Client: The target is the small heat shock protein HSP20 from Paenibacillus: MNMKKVKEWMELANQCATGDFWGTIMDSNDQDDPLSTTPESWSPPVDIFSTSDETFILVELPGIRKEELDLTMIGDSLIIKGMKNNRIPIEDSILSERYTGTFERSIRLPYPVQWNTVSAKLAEGMLVLRFPLPLYREAKISVE

The starting nanobody, numbered sequentially, is: EVQLVESGGGLVQAGGSLRLSCVASGITYDLLNMAWYRQPPGNERDWVATILGGNQVYADSVKGRFTVSRDNAKNTLYLQMNSLEPEDTATYYCWDYRNEIWGQGTLVTVSS

Folding the sequences together gives this model.
């Protein structure tokens, strides 16, 4: 029996008991076992800019549906997280360059923002957030 | 390497004025998009003012007393602080939205 494999299986069983099994496997890339290596963690690209009365945040999220996306505001930060999955089961790929797995991006907001003033729309691989400059706004947050 | 260095803090009596500077080095910016924050002794870091695009926005506690400005040719962000009050006592930090870094901070003490 290969002691390396026994140790690895014990670690996997332990992590299943703690409920963080998949996250730990994705982070364990230096082992010699047959587990597939995953790409490095992914942080979606972001642009932030303002007009005379609104601020926009653009987030590139290709292949993400709104049910796979979680937007929260904590303190002065916007947290963008979710799971990038394959829609089609992939077995025995010839080339595999796309990232799959969880992603998370934290963005410091340019000023305090009331979450009910934020408009969020996901379309054509782009998440667009918009919110007013601080003097004016009450609005509902919704993802479109 | 991008670095932010604040300066201009010090001791001032209530009603006085100070001008803070934040110099960005290590990269050429076409347009500075930055903010001022402050951390009062024993408290959390609070937002003070932001300059973003053509907009200057201020916390309610400093409106009419503080002015944020920039000199893009010198890569410098400024905070002009007038009519200072003891509650303005804090370490002031600049924040760069582009590189997501803080400066080291400059202490402002307003005595009554």
């Amino acid at each position: 029996m290969n002691m390396k494999k026994v140790k690895e299986w014990m670690e996997l069983a332990n992590q299943c008991a703690t409920g963080d099994f998949w996250g730990t496997i994705m982070d364990s890339n230096d082992q010699d076992d047959p587990l597939s290596t995953t790409p490095e963690s992914w942080s979606p690209p972001v642009d932030i800019f303002s007009t005379s009365d609104e601020t926009f945040i653009l987030v590139e999220l290709p292949g993400i549906r709104k049910e796979e996306l979680d937007l929260t505001m904590i303190g002065d930060s916007l947290i963008i997280k979710g799971m990038k999955n394959n829609r089609i089961p992939i077995e025995d790929s010839i080339l595999s360059e796309r990232y799959t797995g969880t992603f998370e991006r934290s963005i410091r907001l340019p000023y305090p923002v009331q979450w009910n003033t934020v408009s969020a729309k996901l379309a054509e691989g782009m998440l667009v957030l918009r919110f007013p400059l601080p003097l004016y706004r009450e609005a509902k947050i919704s993802v479109e | 390497e991008v670095q932010l260095v604040e300066s201009g803090g010090g001791l001032v009596q209530a009603g006085g004025s100070l001008r803070l500077s934040c110099v960005a080095s290590g990269i050429t910016y076409d347009l500075l998009n930055m903010a001022w924050y402050r951390q009062p002794p024993g408290n959390e870091r609070d937002w003070v003012a932001t300059i973003l695009g053509g907009n200057q926005v201020y916390a309610d506690s400093v409106k009419g007393r503080f002015t944020v400005s920039r000199d893009n040719a010198k890569n410098t962000l400024y905070l002009q602080m007038n009519s200072l009050e003891p509650e303005d006592t804090a370490t002031y930090y600049c924040w760069d939205y582009r590189n997501e870094i803080w400066g080291q901070g400059t202490l402002v003490t307003v005595s009554s």

Consultant: All structures and binding outcomes here are computed predictions, and none is an experimental measurement.

Client: What does p.Asn55Ser do to the nanobody?

Consultant: Predicted affinity decreases sharply. Asn55, in CDR2, hydrogen-bonds to the backbone of target Thr51 and rests against target Leu133. With serine, no reliable complex emerges, perhaps because the shorter side chain cannot reach these partners.

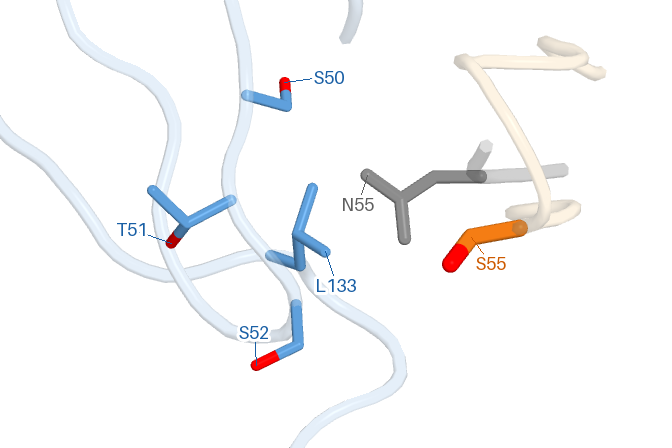
p.Asn55Ser (old side chain gray, new orange) near target Ser50, Thr51 and Leu133 (blue). Here and below, any dashes link polar atoms that lie close in one sampled model; the text counts only contacts that most of the models share.

Client: And p.Leu52Ile/p.Asn55Glu/p.Glu100Ser?

Consultant: Predicted affinity decreases greatly, and the binder's placement becomes uncertain. In the baseline, still the starting design, CDR2's Leu52 lies against target Ser50 and Pro110, while CDR3's Glu100 forms a salt bridge with target Arg105. Serine cannot keep that bridge, but any of the edits could be responsible.

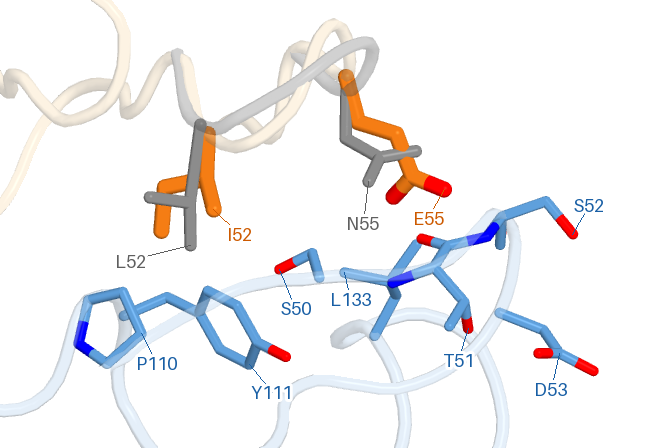
p.Leu52Ile/p.Asn55Glu overlaid on the baseline pose, near target Ser50, Thr51 and Pro110.

Client: What about p.Leu52Ile/p.Tyr97Arg/p.Glu100Arg?

Consultant: There is a large decrease in predicted affinity, with no dependable pose. CDR3's Tyr97 normally touches target Arg108 and Pro110, hydrogen-bonding to the latter's backbone. The new arginines may be repelled by target Arg105 and Arg108, though no edit is isolated.

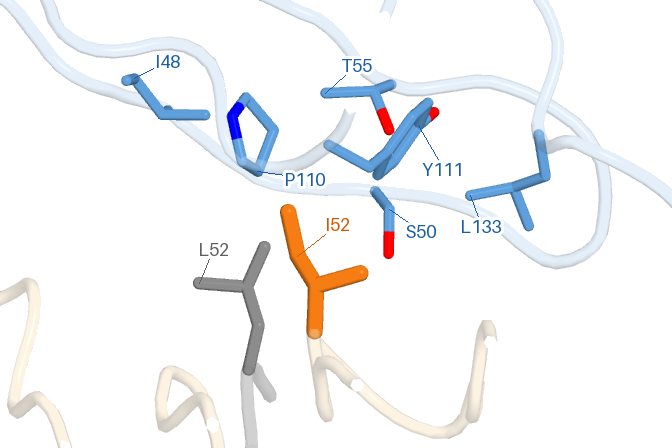
p.Leu52Ile beside target Ile48, Ser50 and Pro110.

Client: How does p.Thr50Ile fare?

Consultant: Predicted affinity decreases steeply. The binder's Thr50, in CDR2, sits against target Pro110 and hydrogen-bonds to its backbone. Isoleucine is bulkier and has no hydroxyl, which may explain why no convincing complex forms.

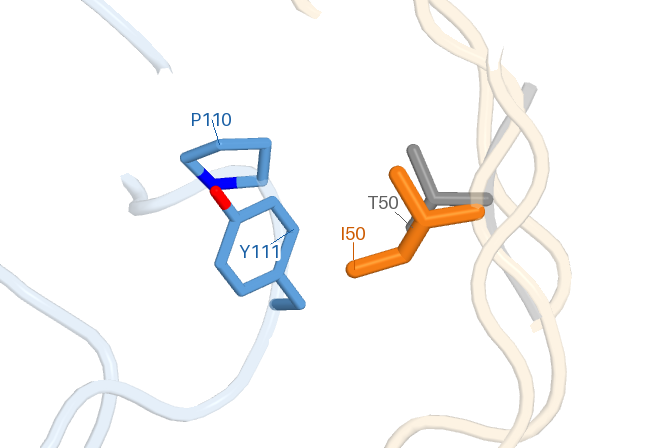
p.Thr50Ile overlaid on the baseline pose, by target Pro110 and Tyr111.

Client: And p.Thr50Ile/p.Val57Ile/p.Tyr97Asp?

Consultant: Predicted affinity again decreases sharply, leaving the pose unresolved. The variant enlarges CDR2's Val57, which touches target Tyr111 and Pro134, and removes Tyr97's ring. Since p.Thr50Ile is damaging alone, this says little about the others.

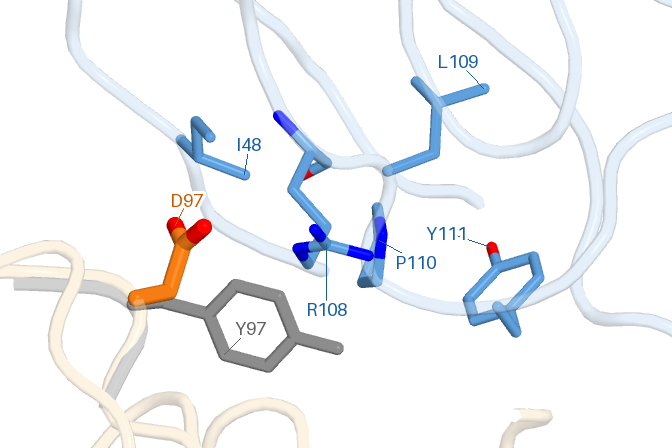
p.Tyr97Asp overlaid on the baseline pose, near target Arg108 and Pro110.

Client: What comes of p.Thr50Ala/p.Asn55Asp/p.Val57Ile?

Consultant: A large decrease in predicted affinity, without a trustworthy pose. Alanine lacks Thr50's hydroxyl, and aspartate lacks Asn55's amide hydrogen-bond donor. Either loss could loosen CDR2 from the target backbone, and a part for Ile57 cannot be excluded.

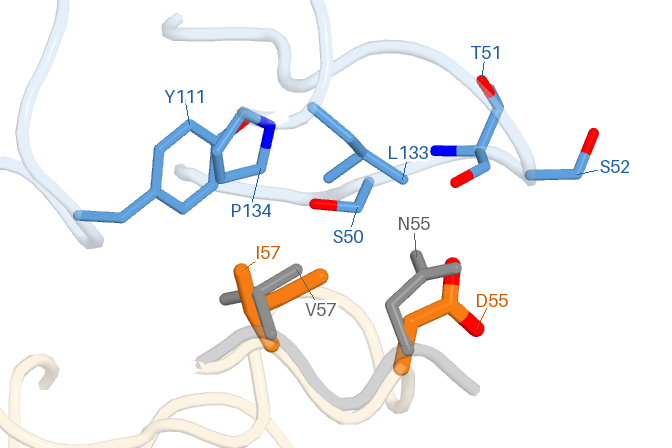
p.Asn55Asp/p.Val57Ile overlaid on the baseline pose, near target Thr51, Tyr111 and Pro134.

Client: What about p.Tyr97Trp?

Consultant: Predicted affinity increases. Tryptophan keeps the contacts with target Arg108 and Pro110, adds Leu109, and hydrogen-bonds to the backbone of Arg108 instead of Pro110. Its ring system plausibly covers this stretch better. This variant becomes the baseline.

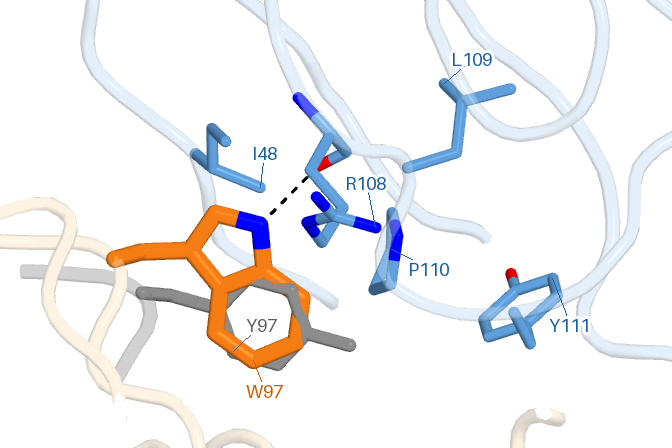
p.Tyr97Trp beside target Arg108, Leu109 and Pro110.

Client: From there, p.Thr50Met/p.Leu52Ser/p.Asn55Val?

Consultant: Predicted affinity decreases heavily, and no pose is credible. In this baseline, Asn55 and the backbone of Leu52 also hydrogen-bond to target Ser50. The variant removes polar groups at binder positions 50 and 55 and hydrophobic bulk at 52, so the cause is ambiguous.

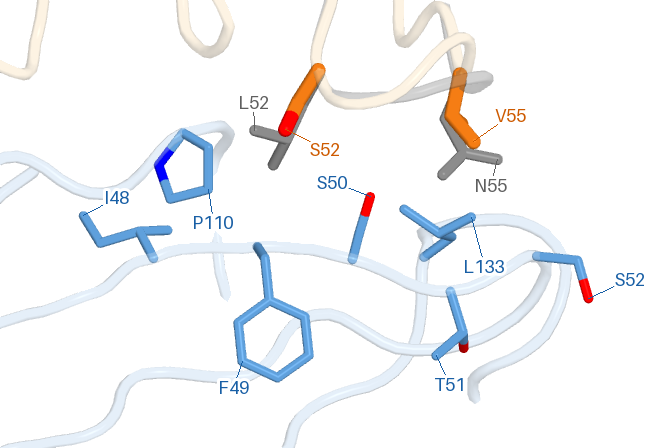
p.Leu52Ser/p.Asn55Val overlaid on the baseline pose, near target Ser50, Thr51 and Pro110.

Client: And p.Leu52Ser alone?

Consultant: It is enough for a large decrease in predicted affinity. The complex can no longer be modelled with confidence. Serine could still make the backbone bond, so the likelier loss is leucine's fit against target Ser50 and Pro110.

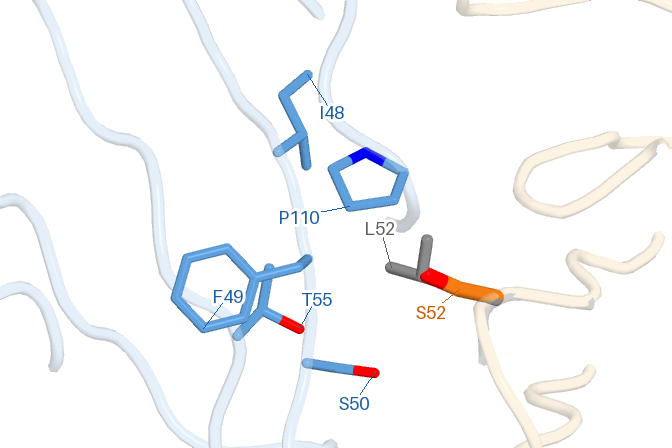
p.Leu52Ser overlaid on the baseline pose, near target Ser50 and Pro110.

Client: What does p.Asn55Leu do?

Consultant: Predicted affinity decreases markedly. Leucine still touches target Leu133 but gives up the hydrogen bonds to target Ser50 and Thr51. The binder's Thr50 also stops packing against target Pro110, and Leu52 loses its backbone bond. In this baseline, Asn55 seems to steady the loop.

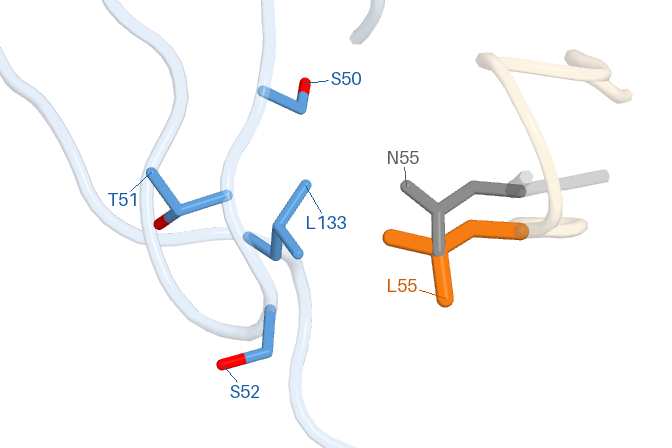
p.Asn55Leu near target Ser50, Thr51 and Leu133.

Client: How about p.Asn33Leu/p.Gly54Ala/p.Gln56Asn?

Consultant: Predicted affinity increases, making this the baseline. None of the old residues had a lasting target contact. Now CDR1's Leu33 meets target Ile48. In CDR2, Ala54 pairs backbone to backbone with target Lys140, and Asn56 does so with target Glu138, which it also packs against and further hydrogen-bonds.

Nearby, the binder's Tyr58 gains backbone pairing and packing with target Tyr136, and Val57 reaches target Arg137, although framework Trp47 loses a bond to target Pro110. CDR2 appears to gain a strand-like grip on the target's C-terminal segment, but no single edit can take the credit.

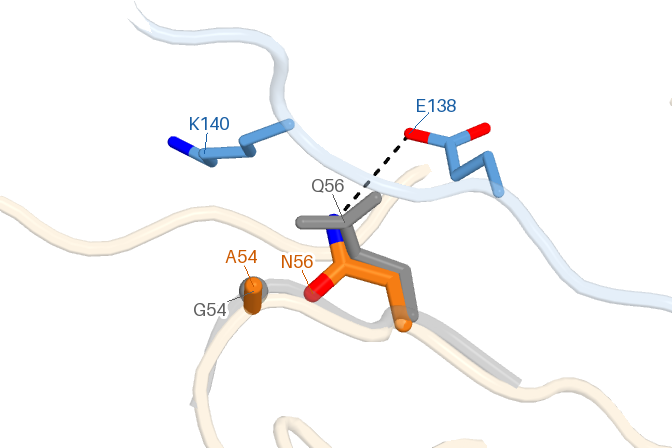
p.Gly54Ala/p.Gln56Asn by target Glu138 and Lys140, with the old binder overlaid on the new pose.

Client: And p.Leu33Ala/p.Asn56Thr/p.Trp97Phe?

Consultant: Predicted affinity decreases greatly. The pose shifts, Ala33 and Thr56 make no stable contact, and the backbone pairing with target Tyr136, Glu138 and Lys140 disappears. Trp97, which in this baseline lies against target Val46, Ile48 and Ile107, gives way to a phenylalanine on target Arg108, Leu109 and Pro110. The lost pairing may be the main cost.

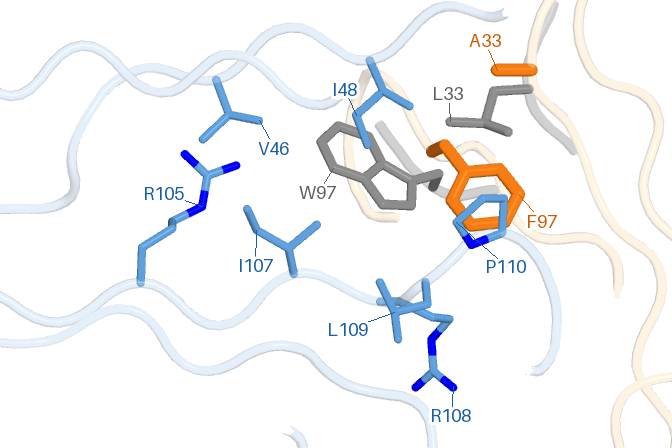
p.Leu33Ala/p.Trp97Phe near target Ile48, Arg108 and Pro110.

Client: What about p.Asn55Thr/p.Tyr58Ser/p.Trp95Phe?

Consultant: Predicted affinity decreases. Thr55 only grazes the target, without asparagine's hydrogen bonds. Ser58 keeps the backbone pairing but loses the ring's packing on target Tyr136 and Glu138. In CDR3, Phe95 touches target Arg108 as tryptophan did, so the visible losses lie in CDR2.

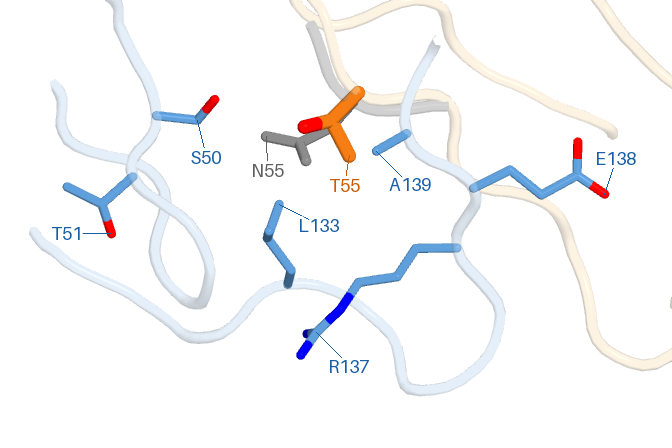
p.Asn55Thr near target Ser50, Leu133 and Glu138.

Client: And p.Leu33Pro/p.Val57Gln/p.Tyr58Asn?

Consultant: The decrease in predicted affinity is large, and the binder finds no clear placement. The variant replaces side chains that rest on target Ile48, Pro134 and Tyr136. Polar replacements may fit poorly, and proline may distort CDR1, but these effects cannot be separated.

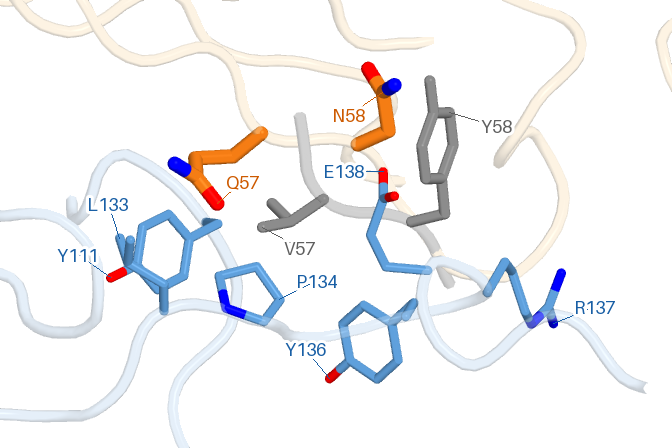
p.Val57Gln/p.Tyr58Asn near target Pro134, Tyr136 and Glu138.

Client: What happens with p.Thr28Ser/p.Asn55Leu/p.Trp97Phe?

Consultant: Predicted affinity increases, and this becomes the baseline. CDR1 position 28 has no lasting contact either way. Leu55 trades asparagine's hydrogen bonds for nonpolar contact with target Ala139, keeping Leu133. Phe97 lies on target Arg108, Leu109 and Pro110, without tryptophan's bond to the Arg108 backbone.

Both p.Asn55Leu and p.Trp97Phe appeared in earlier losing variants, so context matters. Perhaps the backbone pairing now holds CDR2 in place, making Asn55's bonds dispensable. Which edit drives the gain remains unknown.

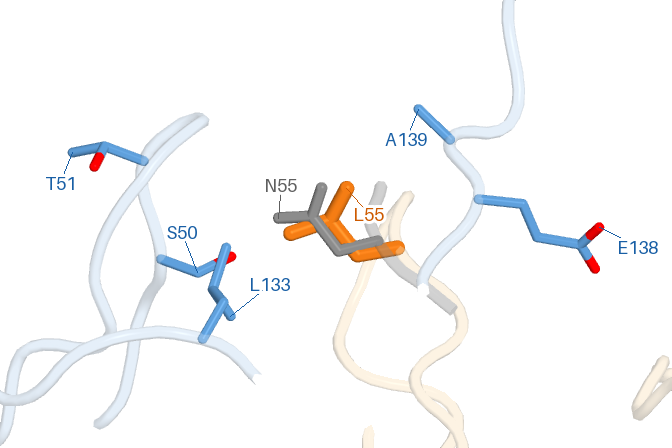
p.Asn55Leu near target Leu133 and Ala139.

Client: And p.Thr50Asn/p.Leu52Phe/p.Trp95Phe?

Consultant: Predicted affinity decreases sharply, with no reliable pose. The binder's Thr50 and Leu52 both touch target Pro110, and larger replacements may crowd it, though the edit beside target Arg108 could contribute too.

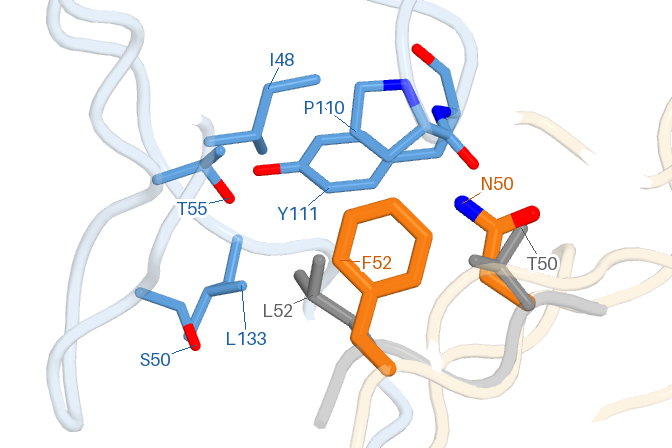
p.Thr50Asn/p.Leu52Phe overlaid on the baseline pose, near target Ser50 and Pro110.

Client: What of p.Leu55Tyr/p.Tyr58Arg/p.Trp95Gln?

Consultant: Predicted affinity decreases greatly. Tyr55 leaves target Leu133 for Ser50, Thr51 and Ser52, bonding to the Ser52 backbone. Arg58 forms a salt bridge with target Glu138 but loses the ring's packing, and Gln95 only brushes target Arg108. The binder's Leu52 also loses target Pro110, and Asn56's hold on target Glu138 loosens. The new polar contacts apparently cannot repay these losses.

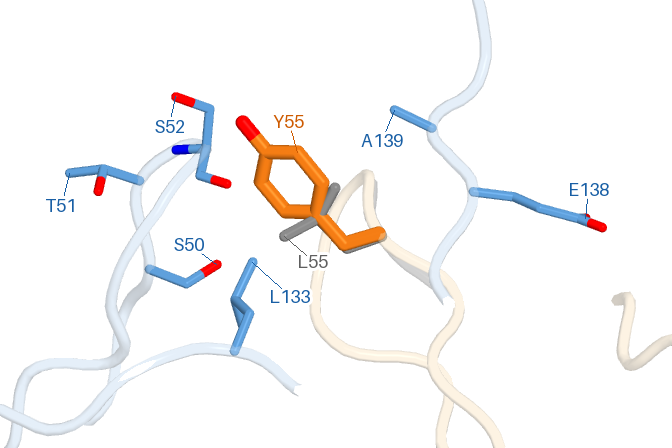
p.Leu55Tyr near target Ser50, Ser52 and Ala139.

Client: And p.Ala54Gln?

Consultant: Predicted affinity is essentially unchanged, so the baseline stays. Glutamine keeps alanine's hydrogen bond with target Lys140. That bond joins the two backbones, which probably explains why the longer side chain matters little.

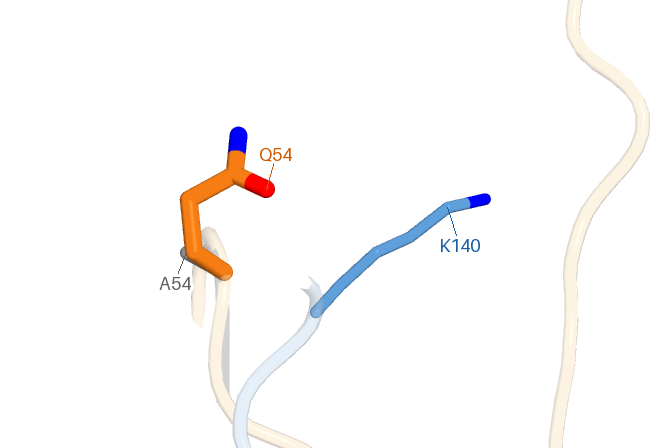
p.Ala54Gln beside target Lys140.

Client: Which design is best overall?

Consultant: The baseline carrying p.Thr28Ser/p.Asn33Leu/p.Gly54Ala/p.Asn55Leu/p.Gln56Asn/p.Tyr97Phe has a confidently modelled interface and far higher predicted affinity than the start: EVQLVESGGGLVQAGGSLRLSCVASGISYDLLLMAWYRQPPGNERDWVATILGALNVYADSVKGRFTVSRDNAKNTLYLQMNSLEPEDTATYYCWDFRNEIWGQGTLVTVSS

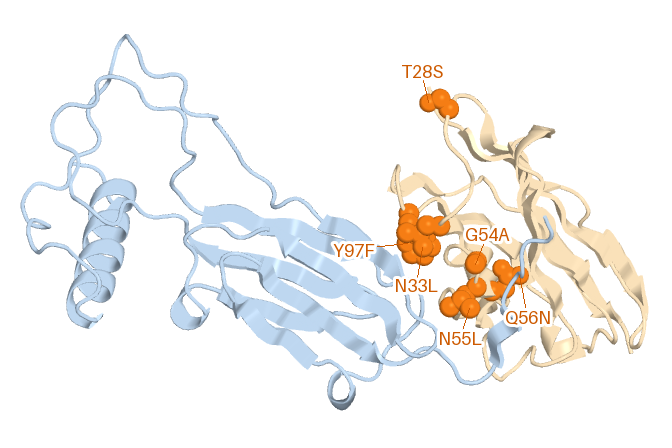
The final complex, target pale blue and binder pale orange, with side chains differing from the start as orange spheres.

Client: What does this target want from a binder?

Consultant: The predictions favor covering two regions. Around target Arg108 to Pro112, they favor the binder's small hydroxyl-bearing Thr50, hydrophobic Leu52 and an aromatic ring at 97, supported by Trp47, Trp95 and Trp102, with Leu33 on nearby target Ile48.

Along target Leu133 to Lys140, they favor backbone pairing through binder positions 54, 56 and 58, with Asn56 and Tyr58 engaging target Glu138 and Val57 against target Pro134. Position 54 accepts alanine or glutamine. Position 55 suits asparagine before that pairing forms, while leucine features in the best design once it is present.

The clearest things to avoid are isoleucine at 50, serine at 52, and serine or leucine at 55 without the pairing. Charged residues at 97 and replacements for Tyr58 also look unfavorable, though they appear only alongside other edits.